Biochemist: A phenylalanine juts from a helix at this site on our target, a response regulatory domain-containing protein from Alphaproteobacteria.

The target sequence: MAPSVSPLRIFYLEDNPLIVFHIEAMIEDLGYVFAGSASSFADLVGRIETIEVDGVLVDIDLADGRTGPAAAKWLRQRGIPSIFVTGQEAIAAEYPETALATIGKPVSESELAEKLELFRLTSSTSKTI

The starting 86-residue minibinder: QSSSLSERQLEIFEEFLKESGLSPDKLSKDELIEFAKKLAEKTIELFREEAEEKGLSEREYRRFARKVDRRFKRIAELLWEEAKKQ

Here is the predicted structure of the unmutated complex.
Amino acid sequence: MAPSVSPLRIFYLEDNPLIVFHIEAMIEDLGYVFAGSASSFADLVGRIETIEVDGVLVDIDLADGRTGPAAAKWLRQRGIPSIFVTGQEAIAAEYPETALATIGKPVSESELAEKLELFRLTSSTSKTI
Amino acid sequence: QSSSLSERQLEIFEEFLKESGLSPDKLSKDELIEFAKKLAEKTIELFREEAEEKGLSEREYRRFARKVDRRFKRIAELLWEEAKKQ
Repeated sequence: MAPSVSPLRIFYLEDNPLIVFHIEAMIEDLGYVFAGSASSFADLVGRIETIEVDGVLVDIDLADGRTGPAAAKWLRQRGIPSIFVTGQEAIAAEYPETALATIGKPVSESELAEKLELFRLTSSTSKTI
Repeated sequence: QSSSLSERQLEIFEEFLKESGLSPDKLSKDELIEFAKKLAEKTIELFREEAEEKGLSEREYRRFARKVDRRFKRIAELLWEEAKKQ
């Protein structure tokens, strides 16, 4: 049995500051650490090197276009798991191997709690993928 | 209450006020709560189309909306309490 670990650090790729504000509060209420946010794929690339994250929530449509799927692929190549959080579930379904799961907007606290645990299971059972 | 989260959330809420042309020190408690209510309404409306596409029942959407509204009202009340300590 893997040992208990500290709270997971969750980053959020989302371009609407009201949605970020809402989701940040949910993440913290659930006992995770909010590691930050970026509004575009380009910003993510510049920020990810300065932070340590256990998983990334990714919207399909961002400030620099429909770059969410590309961002999720980029994260996966770097060994960072992601979960789509989007109202574009049909688009997310076109990328079934890219993210661990999809959460449809609006995000419920219970669904977020359930899905965020996928990051914990991945982190605790495999350190090198 | 998480003190680091509350402080960050208060700072962001103050930024929303400033972006709307409002000064926190010139608002009554009722005006702060009304502003928070408007932010909650904007946030809830941002999800309306997605909720319909997801097939949320009216009851599920109302529950979501109440949680958003309560969270924004709590932040406005915290800001008011901080302002009273000046």

How do they meet?

Structural biologist: The binder's first helix covers that phenylalanine, target F21. Its second runs from target L18 and I19 to the loop bearing K105 and P106, and its third reaches target A25 and D29. Every structure and binding outcome here is a prediction, with no measurement behind it.

Biochemist: The first step is L56V, in a binder loop. What happens?

Structural biologist: Computed binding goes down. Leucine rests against target P106, whereas the shorter valine seems unable to reach it. Binder K54 also stops packing against target G104. The start remains the running best.

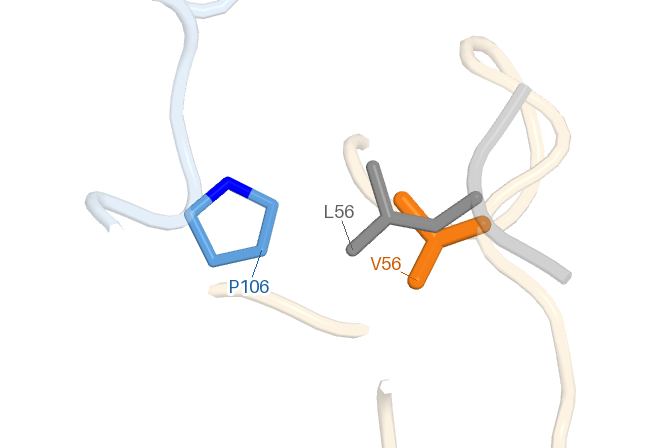
L56V beside target P106, with the old side chain gray, the new one orange and the target blue. These views use one predicted model apiece and draw its polar contacts as dashes; a bond that most other predictions lack is treated as absent in the text.

Biochemist: And E50D, in the second helix?

Structural biologist: That is expected to help, so it carries forward. Both acids lie against target G87 and K105, and the shorter may fit beside the lysine more neatly. A new hydrogen bond from binder S6 to target E28 could also contribute.

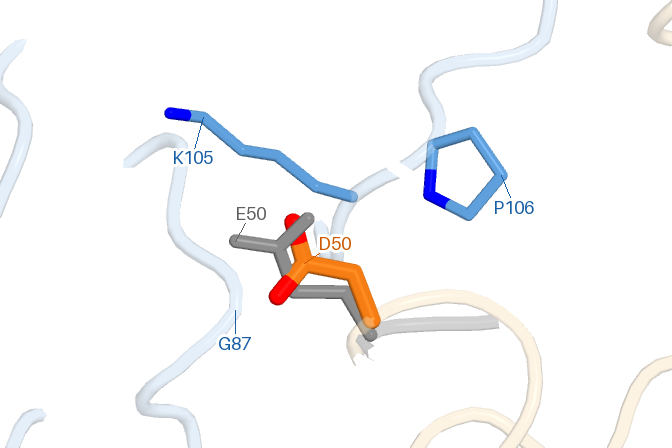
E50D with target G87, K105 and P106.

Biochemist: What about R8Y in the first helix, with A51Y in the second?

Structural biologist: Computed binding drops sharply. Y8 lies against target F34 and G36 but cannot replace arginine's salt bridge to target E24. Y51 loses alanine's contact with target P106, perhaps for lack of room. Either change could be responsible.

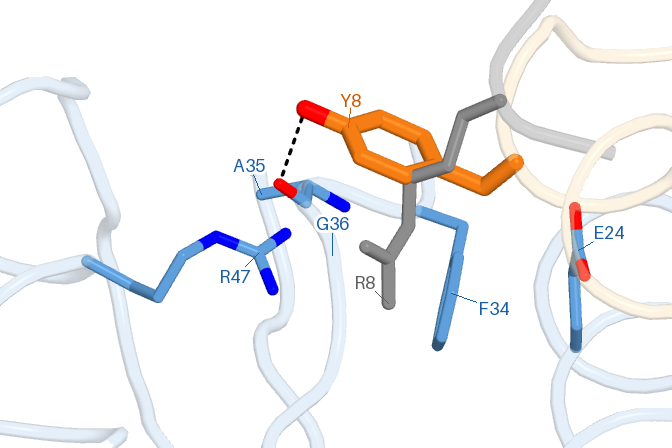
R8Y near target E24, F34 and G36, with the old binder laid onto the new pose.

Biochemist: How does R71I, in the third helix, fare?

Structural biologist: It is expected to hurt. Isoleucine still touches target A25 but gives up the salt bridges to target D29 and E109. In this design, those acids may depend on R71 for a partner.

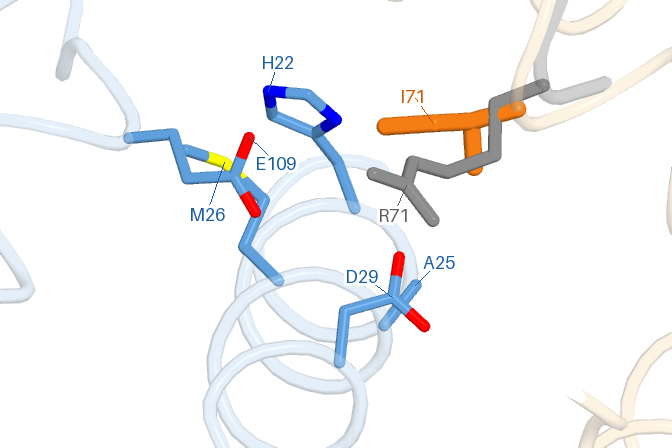
R71I with target A25, D29 and E109.

Biochemist: And F47L in the second helix, with I75A in the third?

Structural biologist: Computed binding goes up, and both join the running best. L47 keeps target I19, K105 and P106 but releases H22, while A75 still touches target F21. Binder V68 and R71 now meet target H22, and binder K67 forms a salt bridge with target E109. Smaller side chains may let the third helix settle closer, though neither change can be credited alone.

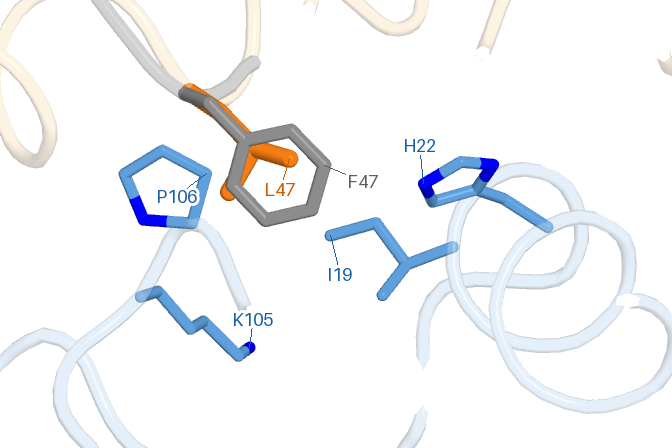
F47L among target I19, H22, K105 and P106.

Biochemist: Suppose R8Y comes with L46V, in the second helix?

Structural biologist: The pair is expected to hurt badly. Tyrosine gains a hydrogen bond to the backbone of target A35, but sacrifices arginine's links to target E24 and S37. Valine leaves target L18 and only grazes N16 and I19. Both lost charge pairing and thinner hydrophobic cover could matter.

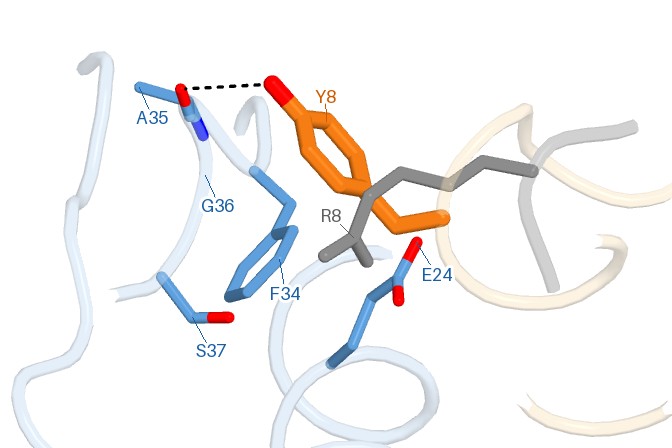
R8Y with target E24, F34, A35 and S37.

Biochemist: What does R70A do in the third helix?

Structural biologist: It raises computed binding and is kept. Neither arginine nor alanine holds a steady contact with the target, so the contacts don't explain the gain.

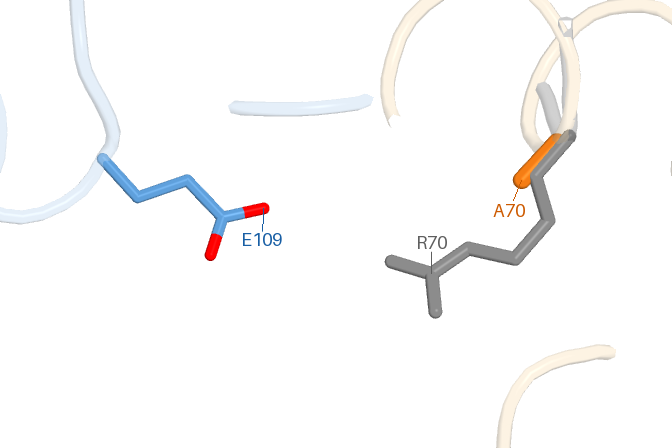
R70A with target E109.

Biochemist: And S2N, near the binder's amino terminus?

Structural biologist: Computed binding stays about level. Neither polar side chain engages the target from this loop, and the running best keeps serine.

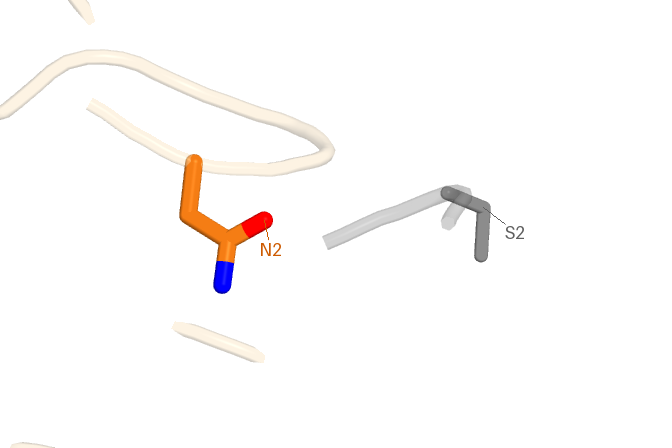
S2N, with the old binder laid onto the new pose and no target residue close enough to draw.

Biochemist: What of Q9V in the first helix, with T43W in the second?

Structural biologist: Computed binding falls steeply, and the variant cannot be placed reliably on the target. Q9 had hydrogen-bonded to the backbone of target F21 and nestled against F21, E24 and A25, while T43 touched target L18. Valine's side chain cannot make that bond, and tryptophan may be too bulky, but their effects can't be separated.

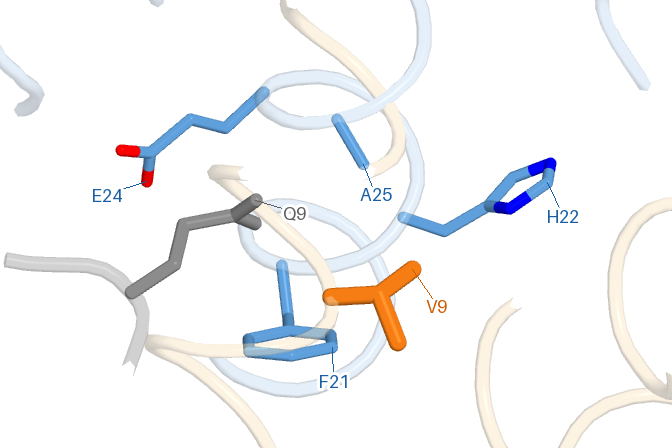
Q9V near target F21, E24 and A25, with the variant laid onto the earlier design's pose.

Biochemist: Q1S, at the tip of the chain?

Structural biologist: It is expected to make little difference. Neither glutamine nor serine has a lasting target contact, and the change is left behind.

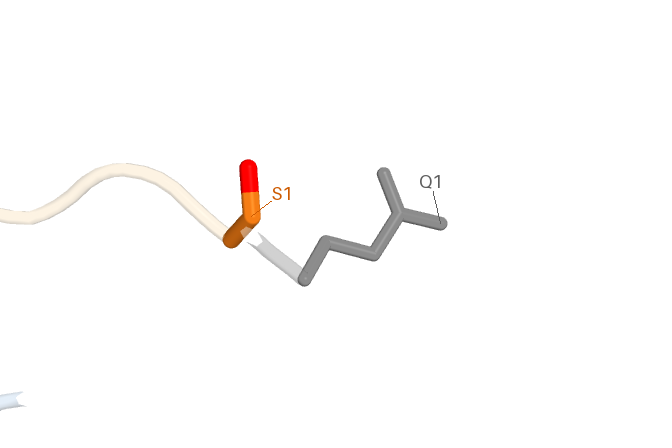
Q1S, with the old binder laid onto the new pose and no target residue close enough to draw.

Biochemist: What does R71I do on the present running best?

Structural biologist: This time computed binding is about unchanged. Isoleucine again forfeits the bridges to target D29 and E109, but lies against target F21, H22 and A25. The running best now also pairs those acids with binder R74 and K67, which may make R71 dispensable. Arginine stays nonetheless.

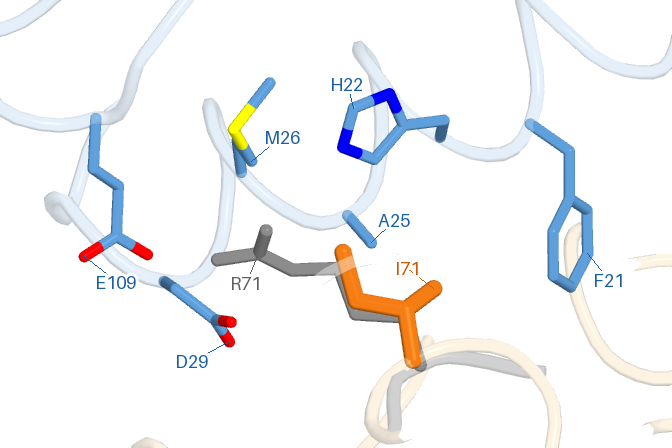
R71I among target F21, H22, A25, D29 and E109.

Biochemist: And R8S, by itself?

Structural biologist: Computed binding goes down. The salt bridge to target E24 becomes a hydrogen bond, and binder F16 loses target F21, although binder I12 picks up target P17 and V20. Together with the tyrosine variants, this suggests that positive charge matters here.

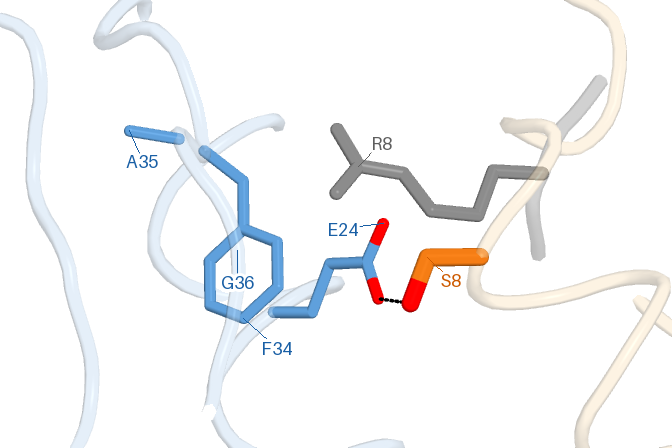
R8S with target E24 and F34.

Biochemist: R62E reverses a charge in the third helix. What follows?

Structural biologist: Computed binding hardly moves, and R62 is retained. Neither residue has a steady partner on the target, which probably explains the tolerance.

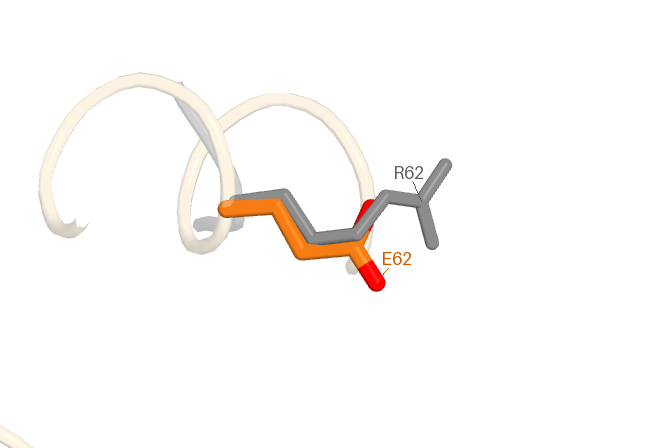
R62E, with no target residue close enough to draw.

Biochemist: And the opposite reversal, E53R, in the second helix?

Structural biologist: It is expected neither to help nor to hurt. Glutamate only brushes target G87, while arginine hydrogen-bonds to its backbone. That bond may merely replace one to water, and the change isn't kept.

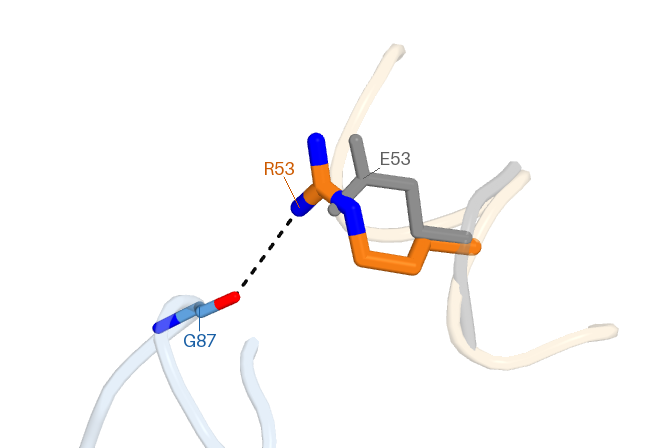
E53R beside target G87.

Biochemist: How about K54F in the second helix, with F64Y in the third?

Structural biologist: Computed binding goes far down, and no trustworthy pose emerges. K54 had hydrogen-bonded to the backbone of target G104 and P106 and formed a salt bridge with target E111. A phenyl ring can do neither. F64 had rested on target P106, where an added hydroxyl might fit poorly, so either change may contribute.

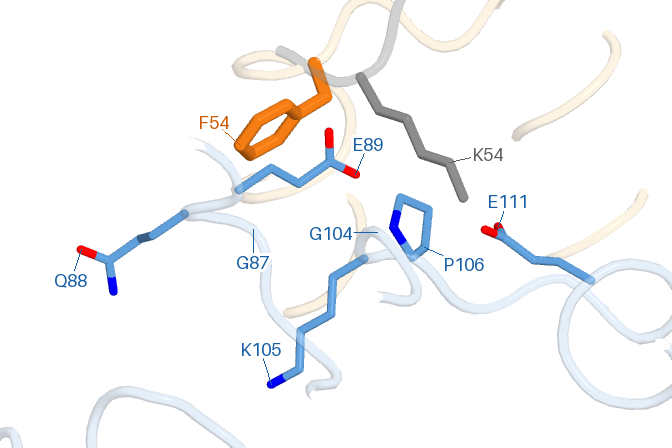
K54F with target G104, P106 and E111.

Biochemist: And L47F with D50N, both in the second helix?

Structural biologist: Together they are expected to hurt greatly. Position 47 still touches target I19, K105 and P106, and position 50 still meets K105. Elsewhere, binder R74 loses its bridge to target D29, and binder K67 its packing against target E109. The ring may displace the third helix, and asparagine removes a negative charge beside a lysine, but both explanations are inferences.

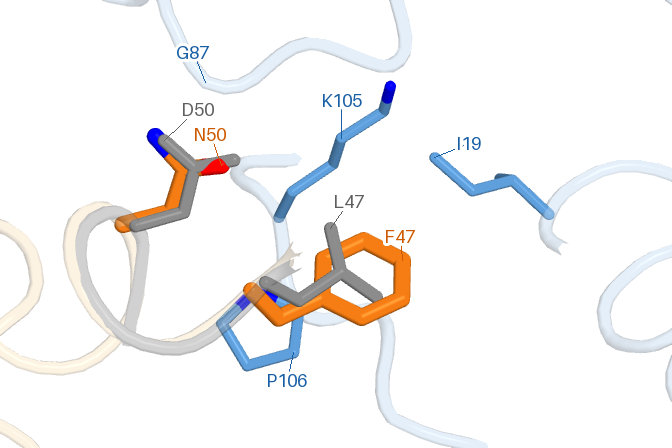
L47F and D50N with target I19, G87, K105 and P106.

Biochemist: Which design is best overall?

Structural biologist: The one carrying E50D, F47L, R70A and I75A. Its computed binding is far above the start's, and its interface is predicted with confidence.

Its sequence: QSSSLSERQLEIFEEFLKESGLSPDKLSKDELIEFAKKLAEKTIELLREDAEEKGLSEREYRRFARKVDARFKRAAELLWEEAKKQ

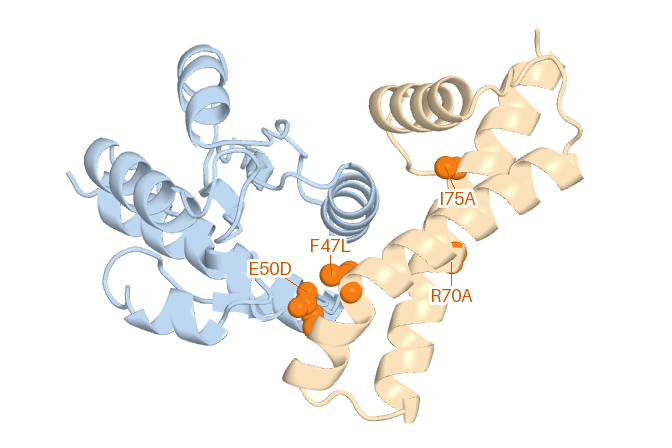
The final complex, with the target pale blue, the binder pale orange and side chains that differ from the start as orange spheres.

Biochemist: So what does this target want from a binder?

Structural biologist: The predictions favor a hydrophobic center with polar anchors around it. Binder I12, F13, F16 and F72 surround target F21, with Q9 bonding to its backbone. Binder L39, T43 and L46 cover target L18, while binder L47, A51, L56 and F64 enclose target P106.

Around that center, they favor arginine at binder position 8 for target E24, aspartate at 50 beside target K105, lysine at 54 for the target's loop backbone and E111, and basic third-helix residues facing target D29 and E109. The smaller pair of L47 and A75 is preferred, as is alanine at 70, for reasons the contacts leave open.

They argue against shortening L56 or removing R8's charge. Introducing aromatic rings at binder positions 43, 47, 51 or 54 also looks risky, though that evidence comes entirely from paired changes.